# Side-chain preferences of a minibinder for ribosomal protein uS11

The target is small ribosomal subunit protein uS11: MAKTPTRARKRVKKQVADGMAHIHASFNNTIVTITDRQGNALSWATAGGSGFRGSRKSTPFAAQIAAERAAEAAKEYGLKNVEVFVNGPGPGRESSIRALNAAGFRVTNITDVTPIPHNGCRPPKKRRV

The starting design is a helical minibinder of 77 residues: SPRAEAMTLARMILPAVNHFMDQAGIEDPELRAALRRYLQSIAERGDVQGLEDLMDKLQAMSPDEVYDFVVEIKKNQ

The predicted pose of the binder on its target:
């Protein structure tokens, strides 16, 4: 192990007032990733990595904890306003968004980016009939 | 489709994966590419749960553990 821990590079704590939250809420897990407006991650957390295993990680409460962890870490950047992009219909969808609000972020917009359930990866316009 | 869902998830988590590599001090382009190829291969086979499990695992790893994991991935490619 010649490489050393990342703390050797001094990281300037940038201030990011406006950012994005990317929420993946499947039936099995919830993943919250918080980024700046350029898409560079500031923080992230999963329900499964927040101490919940098996069926417990697929609950609204586990998703709440994951969102709180991601939010807490992101606050070190001064984050105030968050645009949310949510994927999936899982039980953590609503609870994770509510947790971001409760953490003190202003949720400026919510966009559902769940992939269209279509046979194969073909564009919709090929379906002419 | 599972593949379309997995590809969308891979796009959503890629910033977190890059963040991990930065925190672990992984600057070598070949090591960074190896982890991204690993992520891509899981997504291409439609394995949404595999992507979720990877992120759970990475969240539990220390920076040194992340480094060792990526080195092992590259070695097996």
């Amino acid at each position: 192990m010649a490489k050393t821990p990342t703390r050797a590079r001094k990281r300037v704590k940038k201030q990011v007032a406006d950012g994005m939250a990317h929420i993946h809420a499947s039936f099995n897990n919830t993943i919250v990733t918080i980024t700046d407006r350029q898409g560079n991650a500031l923080s992230w957390a999963t329900a499964g990595g927040s101490g919940f295993r098996g069926s417990r990680k697929s609950t609204p409460f586990a998703a709440q904890i994951a969102a709180e962890r991601a939010a807490e870490a992101a606050k070190e950047y001064g984050l105030k306003n968050v645009e949310v992009f949510v994927n999936g219909p899982g039980p953590g969808r609503e609870s994770s968004i509510r947790a971001l609000n409760a953490a003190g972020f202003r949720v400026t917009n919510i966009t559902d980016v769940t992939p269209i359930p279509h046979n194969g990866c073909r564009p919709p316009k090929k379906r002419r009939v | 489709s599972p593949r379309a869902e997995a590809m969308t998830l891979a796009r959503m988590i890629l910033p977190a994966v890059n963040h991990f590599m930065d925190q672990a001090g992984i600057e070598d382009p070949e090591l960074r590419a190896a982890l991204r190829r690993y992520l891509q291969s899981i997504a291409e086979r439609g394995d949404v749960q595999g992507l979720e499990d990877l992120m759970d695992k990475l969240q539990a790893m220390s920076p040194d553990e992340v480094y060792d994991f990526v080195v092992e991935i590259k070695k097996n490619q």

The site spans a face of the target's β-strands and the adjoining loops. Binder helix 1 lies across target H22, H24, I31, A41 and W44, reaching N87 and P115 at one end. Binder helix 3 shares H24, I31 and W44, and adds polar contacts with target S26, N29, T46 and K57. All structures and binding outcomes here are computed, not measured. Each candidate is made from, and compared with, the best design so far, called the reference.

1. The first candidate is Q59D+K75A. Binder Q59, in helix 3, rests against target W44, A45 and G49 and hydrogen-bonds to T46, while binder K75, in helix 4, has no stable contact. The variant is predicted to engage the target far less strongly than the reference. D59 keeps W44 and forms a salt bridge with target R69, but the T46 bonds disappear, as does the bridge from binder D53 to target K57. Position 59 is the likelier cause, although the pair does not isolate it.

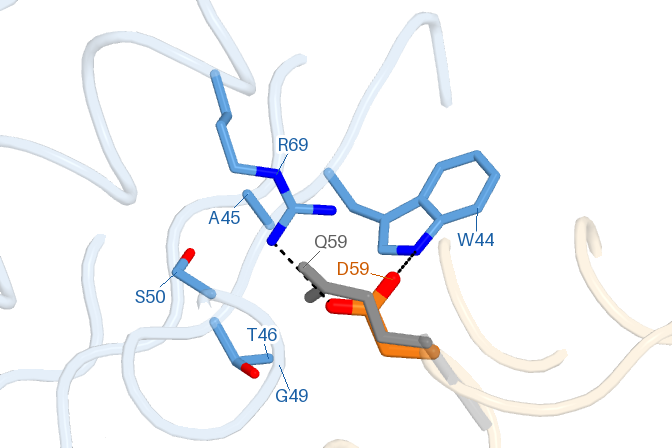
Q59D amid target W44, T46 and R69, with the old side chain gray, the new one orange and target residues blue. Throughout, dashed lines are the polar contacts of just the one model drawn; the text goes by what most predictions agree on, which may be fewer bonds.

2. Q59D alone replaces the same glutamine beside target W44 and T46. The prediction places it far below the reference, so K75A is not needed for the drop. D59 bonds to T46 and pairs with target R69, while binder I13, D53 and D56 lose their respective contacts with target I31, K57 and G49. In this background, the shorter, charged side chain may be accommodated at the expense of the surrounding fit.

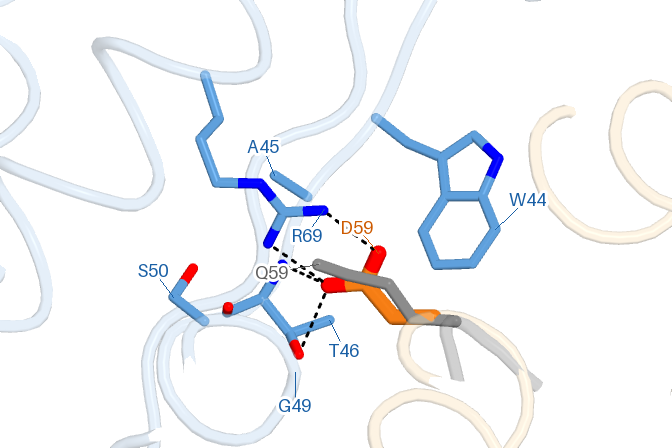
Q59D beside target W44, A45, T46, G49 and R69.

3. T8R lengthens a helix 1 residue that sits against target P115. With this substitution the design becomes a stronger predicted binder, and it is the new reference. R8 still meets P115 and gains no stable partner, so the contacts leave the improvement unexplained, though arginine's reach may suit this edge of the site.

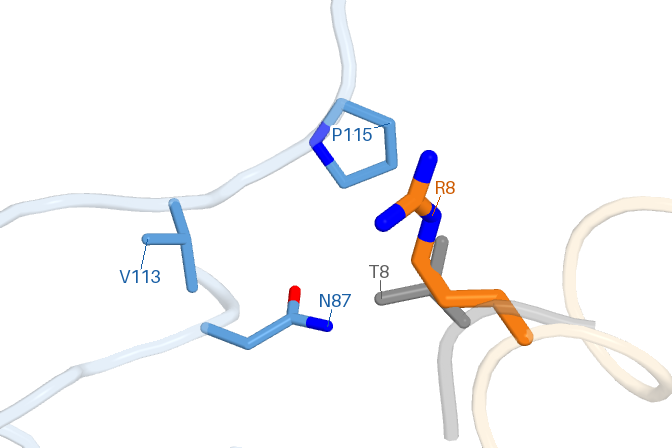
T8R near target N87, V113 and P115.

4. M55W alters the helix 3 methionine lodged against target I31 and W44. Here the modelled binding is far looser, and the reference stands. The variant cannot be placed reliably on the target. A rigid indole is probably too bulky for a space that flexible methionine can fill.

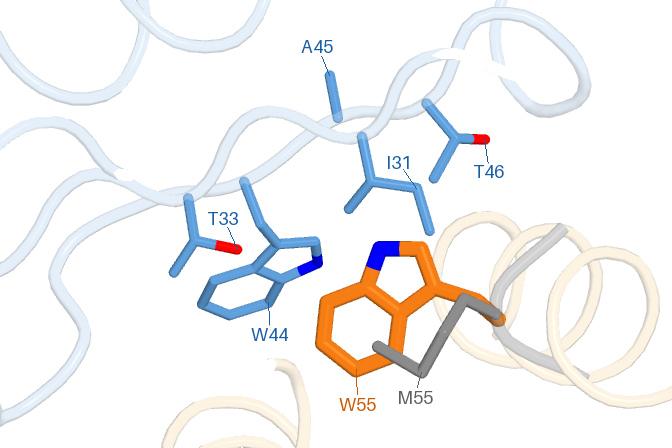
M55W with target I31, T33 and W44.

5. L58E puts a charge in place of a helix 3 leucine that touches target W44. The variant is predicted to engage the target about as strongly as the reference and is not retained. E58 still touches W44, plausibly through its methylene groups, with the carboxylate left free to face solvent.

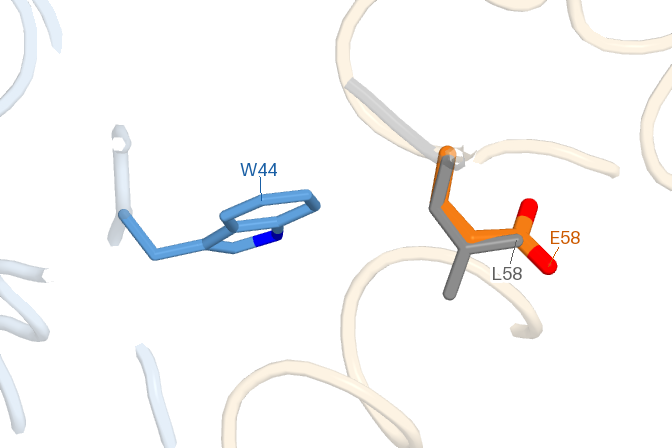
L58E next to target W44.

6. H19F+Q59A changes both contacting helices. Binder H19 lies against target A41, L42 and W44 and bonds to the L42 backbone, while binder Q59 in this reference bonds to target T46, G49 and S50. The computed ranking puts the pair far below the reference. F19 preserves the packing but cannot make the hydrogen bond, and A59 reaches only W44. The binder shifts, losing contacts that include the backbone bond from its A16 to target W44. Removing polar anchors probably loosens the alignment, but neither substitution can be blamed separately.

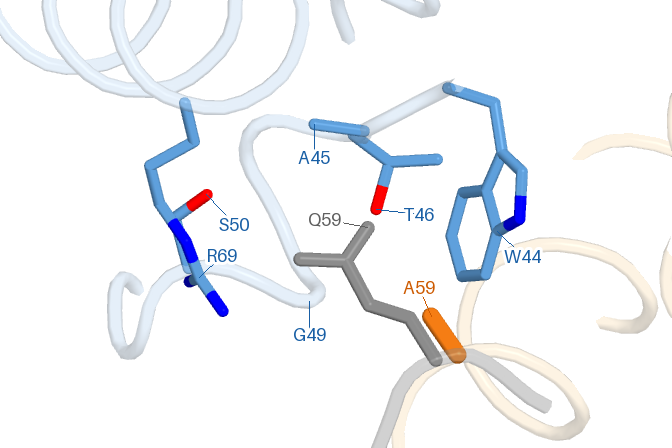
Q59A among target W44, T46, G49 and S50.

7. D68E extends an acidic residue in helix 4 that has no lasting contact with the target. After the exchange, predicted binding is much like that of the reference, which stays in place. E68 also finds no partner, and the loss of contact between binder M12 and target I23 carries no evident cost.

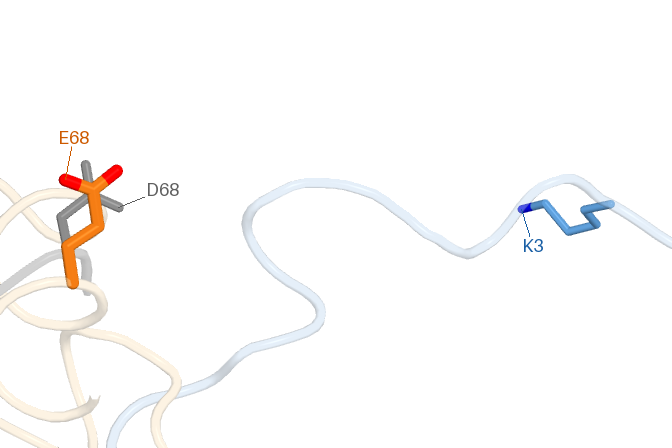
D68E shown with target K3.

8. E52K reverses the charge of a helix 3 residue that hydrogen-bonds to target H24 and S26 and lies against N29. The expected binding is far weaker, and glutamate stays. No dependable arrangement of the complex emerges. The lysine side chain cannot accept hydrogen bonds as a carboxylate does, which probably deprives the helix of an anchor.

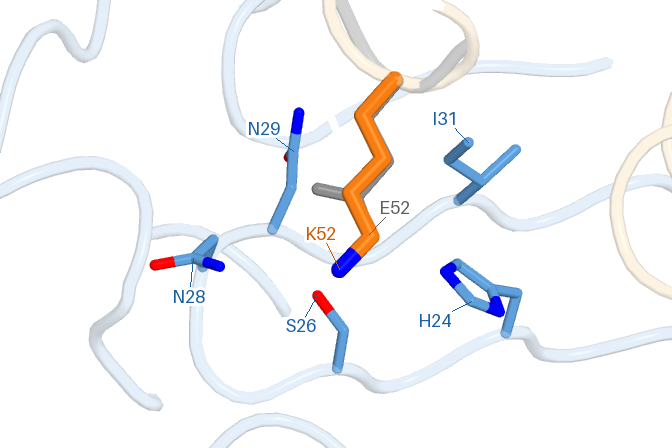
E52K laid onto the earlier design's pose, near target H24, S26 and N29.

9. D64Q removes a charge from helix 4, at a position with no consistent target partner. In the prediction, this variant engages the target about as well as the reference and is set aside. Q64 likewise makes no stable contact, as suits a position outside the interface.

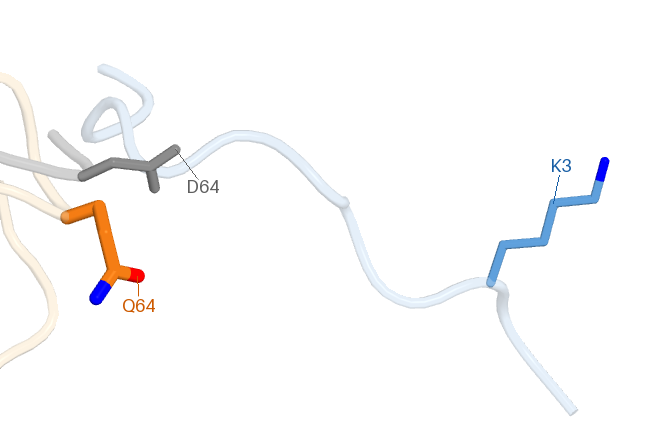
D64Q shown with target K3.

10. L9Q introduces an amide where a helix 1 leucine leans on target H24. The calculation ranks it far below the reference. Q9 keeps that contact and adds a hydrogen bond to H24, and binder Q49 gains one to target N28, but binder I13 parts from target I31. The new bonds presumably fail to repay the loss of nonpolar packing and the cost of taking an amide out of water.

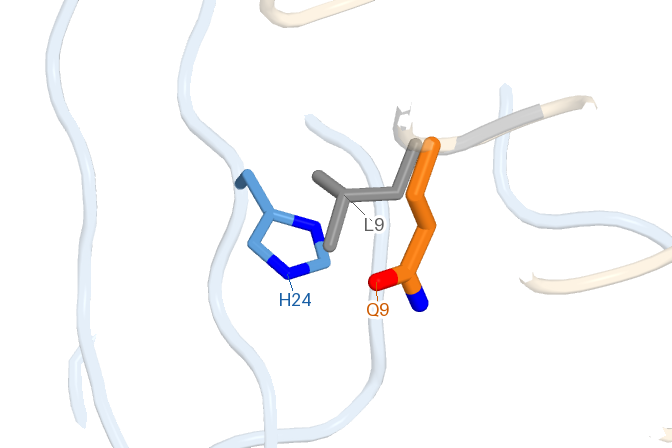
L9Q beside target H24.

11. L9H replaces the same leucine, against target H24, with an imidazole ring. The design ends up a far weaker predicted binder, so L9 remains. Its placement is too uncertain for contacts to be read. Together with L9Q, the result suggests that this position needs a nonpolar side chain.

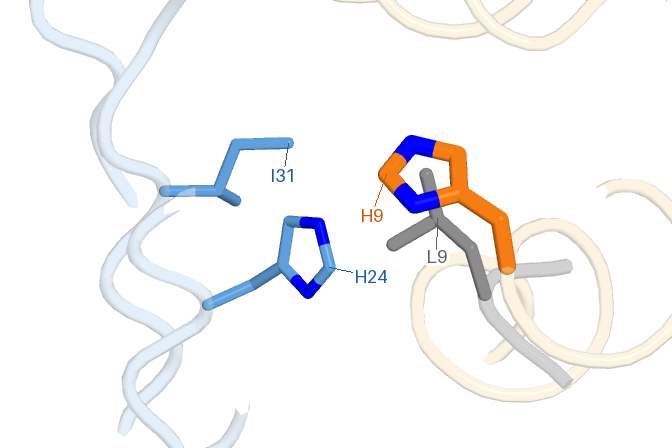
L9H with target H24 and I31.

12. I13F enlarges a helix 1 residue that contacts target I31. Modelled binding is tighter, and I13F joins T8R in the reference. F13 spans target H24 and I31, binder Q49 bonds to target N28, and binder E52 now rests on target I31 instead of N29. The broad ring probably covers the strand surface more fully while keeping the patch nonpolar.

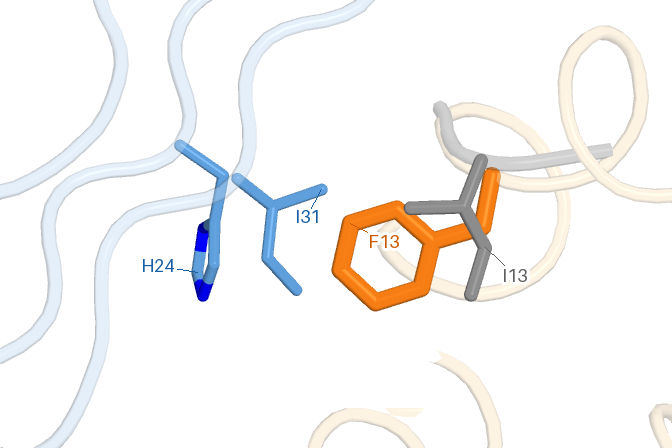
I13F against target H24 and I31.

13. E27Q neutralizes a binder loop residue that only grazes target P5. The variant is expected to engage the target about as strongly as the reference and is not carried forward. Q27 has no persistent contact, suggesting that this loop contributes little. A hydrogen bond appears between binder Q59 and target S50 without evident benefit.

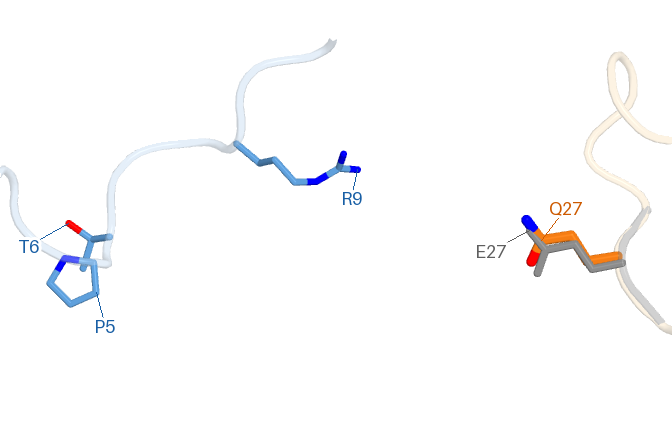
E27Q near target P5, T6 and R9.

14. R8Q replaces the arginine that, in the current reference, touches target P115 and hydrogen-bonds to N87. The prediction puts it roughly level with the reference, so R8 is kept. Q8 retains P115 and bonds to the backbone of target V113, while binder D53 loses its bridge to target K57. One long polar side chain can apparently stand in for another here.

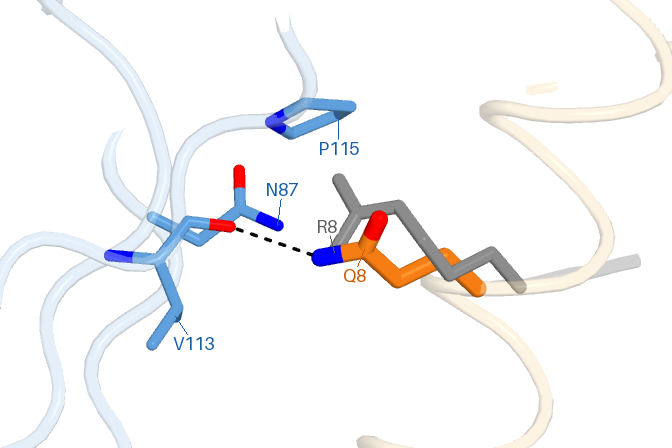
R8Q among target N87, V113 and P115.

15. E27W places a large aromatic group at the loop position that brushes target P5. With tryptophan in place, computed binding is essentially unchanged, as is the reference. W27 settles against nothing on the target, so its added nonpolar surface seems to go unused.

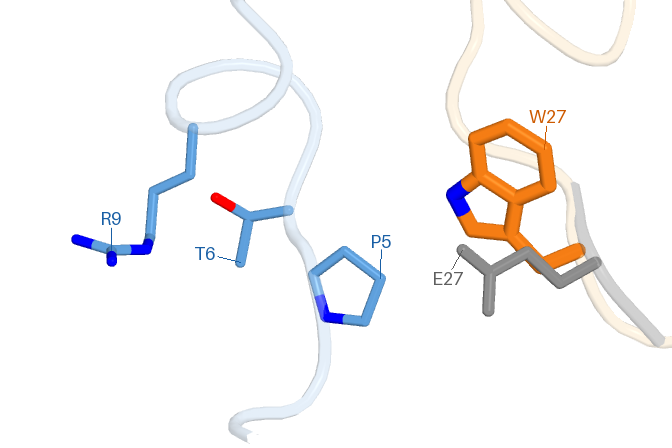
E27W near target P5, T6 and R9.

16. F20T+Q59D changes residues that both touch target W44: F20 in helix 1, and Q59, which also meets target A45 and G49 and bonds to T46. The pair is predicted to bind more tightly and becomes the reference. T20 keeps W44, and D59 preserves the glutamine's contacts while packing against T46 and bridging to target R69. Binder D53 and D56 lose their respective links to target K57 and G49, as in candidate 2, so those losses alone cannot explain that earlier drop. The smaller T20 may let aspartate seat better beside W44. However, F20T is not tested alone, and T8R and I13F are now present too.

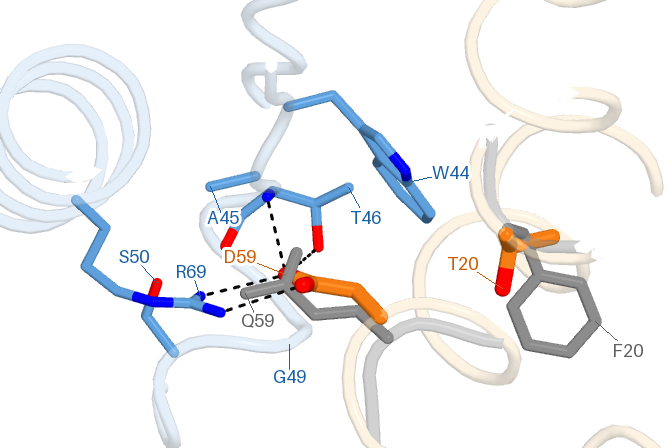
F20T+Q59D around target W44, T46, G49 and R69.

17. E52K+D56P removes acidic groups from helix 3. Binder E52 bonds to target H24 and S26, while binder D56 bonds to target N29 and T46 and pairs with K57. The variant is predicted to engage the target far less strongly than the reference and is discarded. It yields no trustworthy bound structure. Proline would remove the aspartate's bonds and may distort the helix, but E52K alone already causes a large drop in candidate 8, so the share of D56P is unknown.

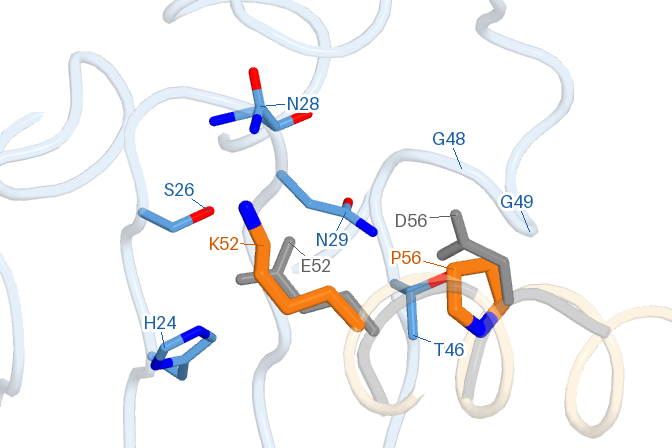
E52K+D56P laid onto the earlier design's pose, near target H24, S26, N29 and T46.

The best design is candidate 16, which carries T8R+I13F+F20T+Q59D: SPRAEAMRLARMFLPAVNHTMDQAGIEDPELRAALRRYLQSIAERGDVQGLEDLMDKLDAMSPDEVYDFVVEIKKNQ

Its interface is modelled with confidence, and its predicted binding is far better than that of the starting design.

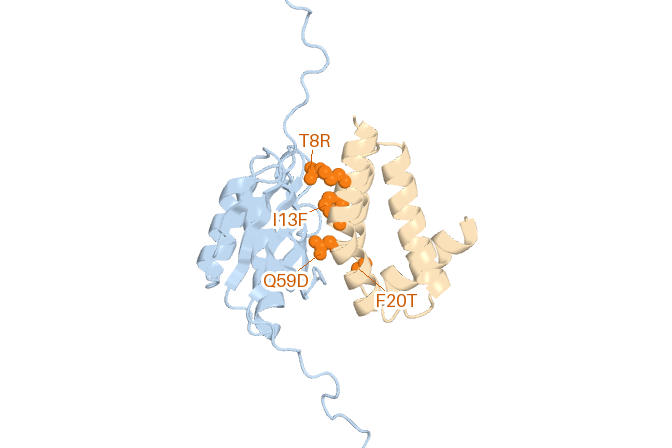
The final complex, with the target pale blue, the binder pale orange and side chains that differ from the start as orange spheres.

The predictions favor a nonpolar core fitted to target H24, I31 and W44. On the binder this means leucine at 9, phenylalanine over isoleucine at 13, and flexible methionine at 55. Binder M12 and A16 extend the packing, although neither is varied.

Around that core, they favor well-placed polar groups: a carboxylate at binder 52 for target H24 and S26, and a side chain at 59 that hydrogen-bonds to target T46. Aspartate at 59 also reaches target R69, but is favored only in the design that includes T20, R8 and F13. A long polar residue, arginine or glutamine, suits binder position 8. Binder H19 and D56 supply further hydrogen bonds, though their separate contributions are untested.

The substitutions tried at binder 27, 58, 64 and 68 make little predicted difference. The changes to avoid are polar residues at 9, a bulky ring at 55, a positive charge at 52, the joint removal of hydrogen bonding at 19 and 59, and aspartate at 59 without its accompanying substitutions.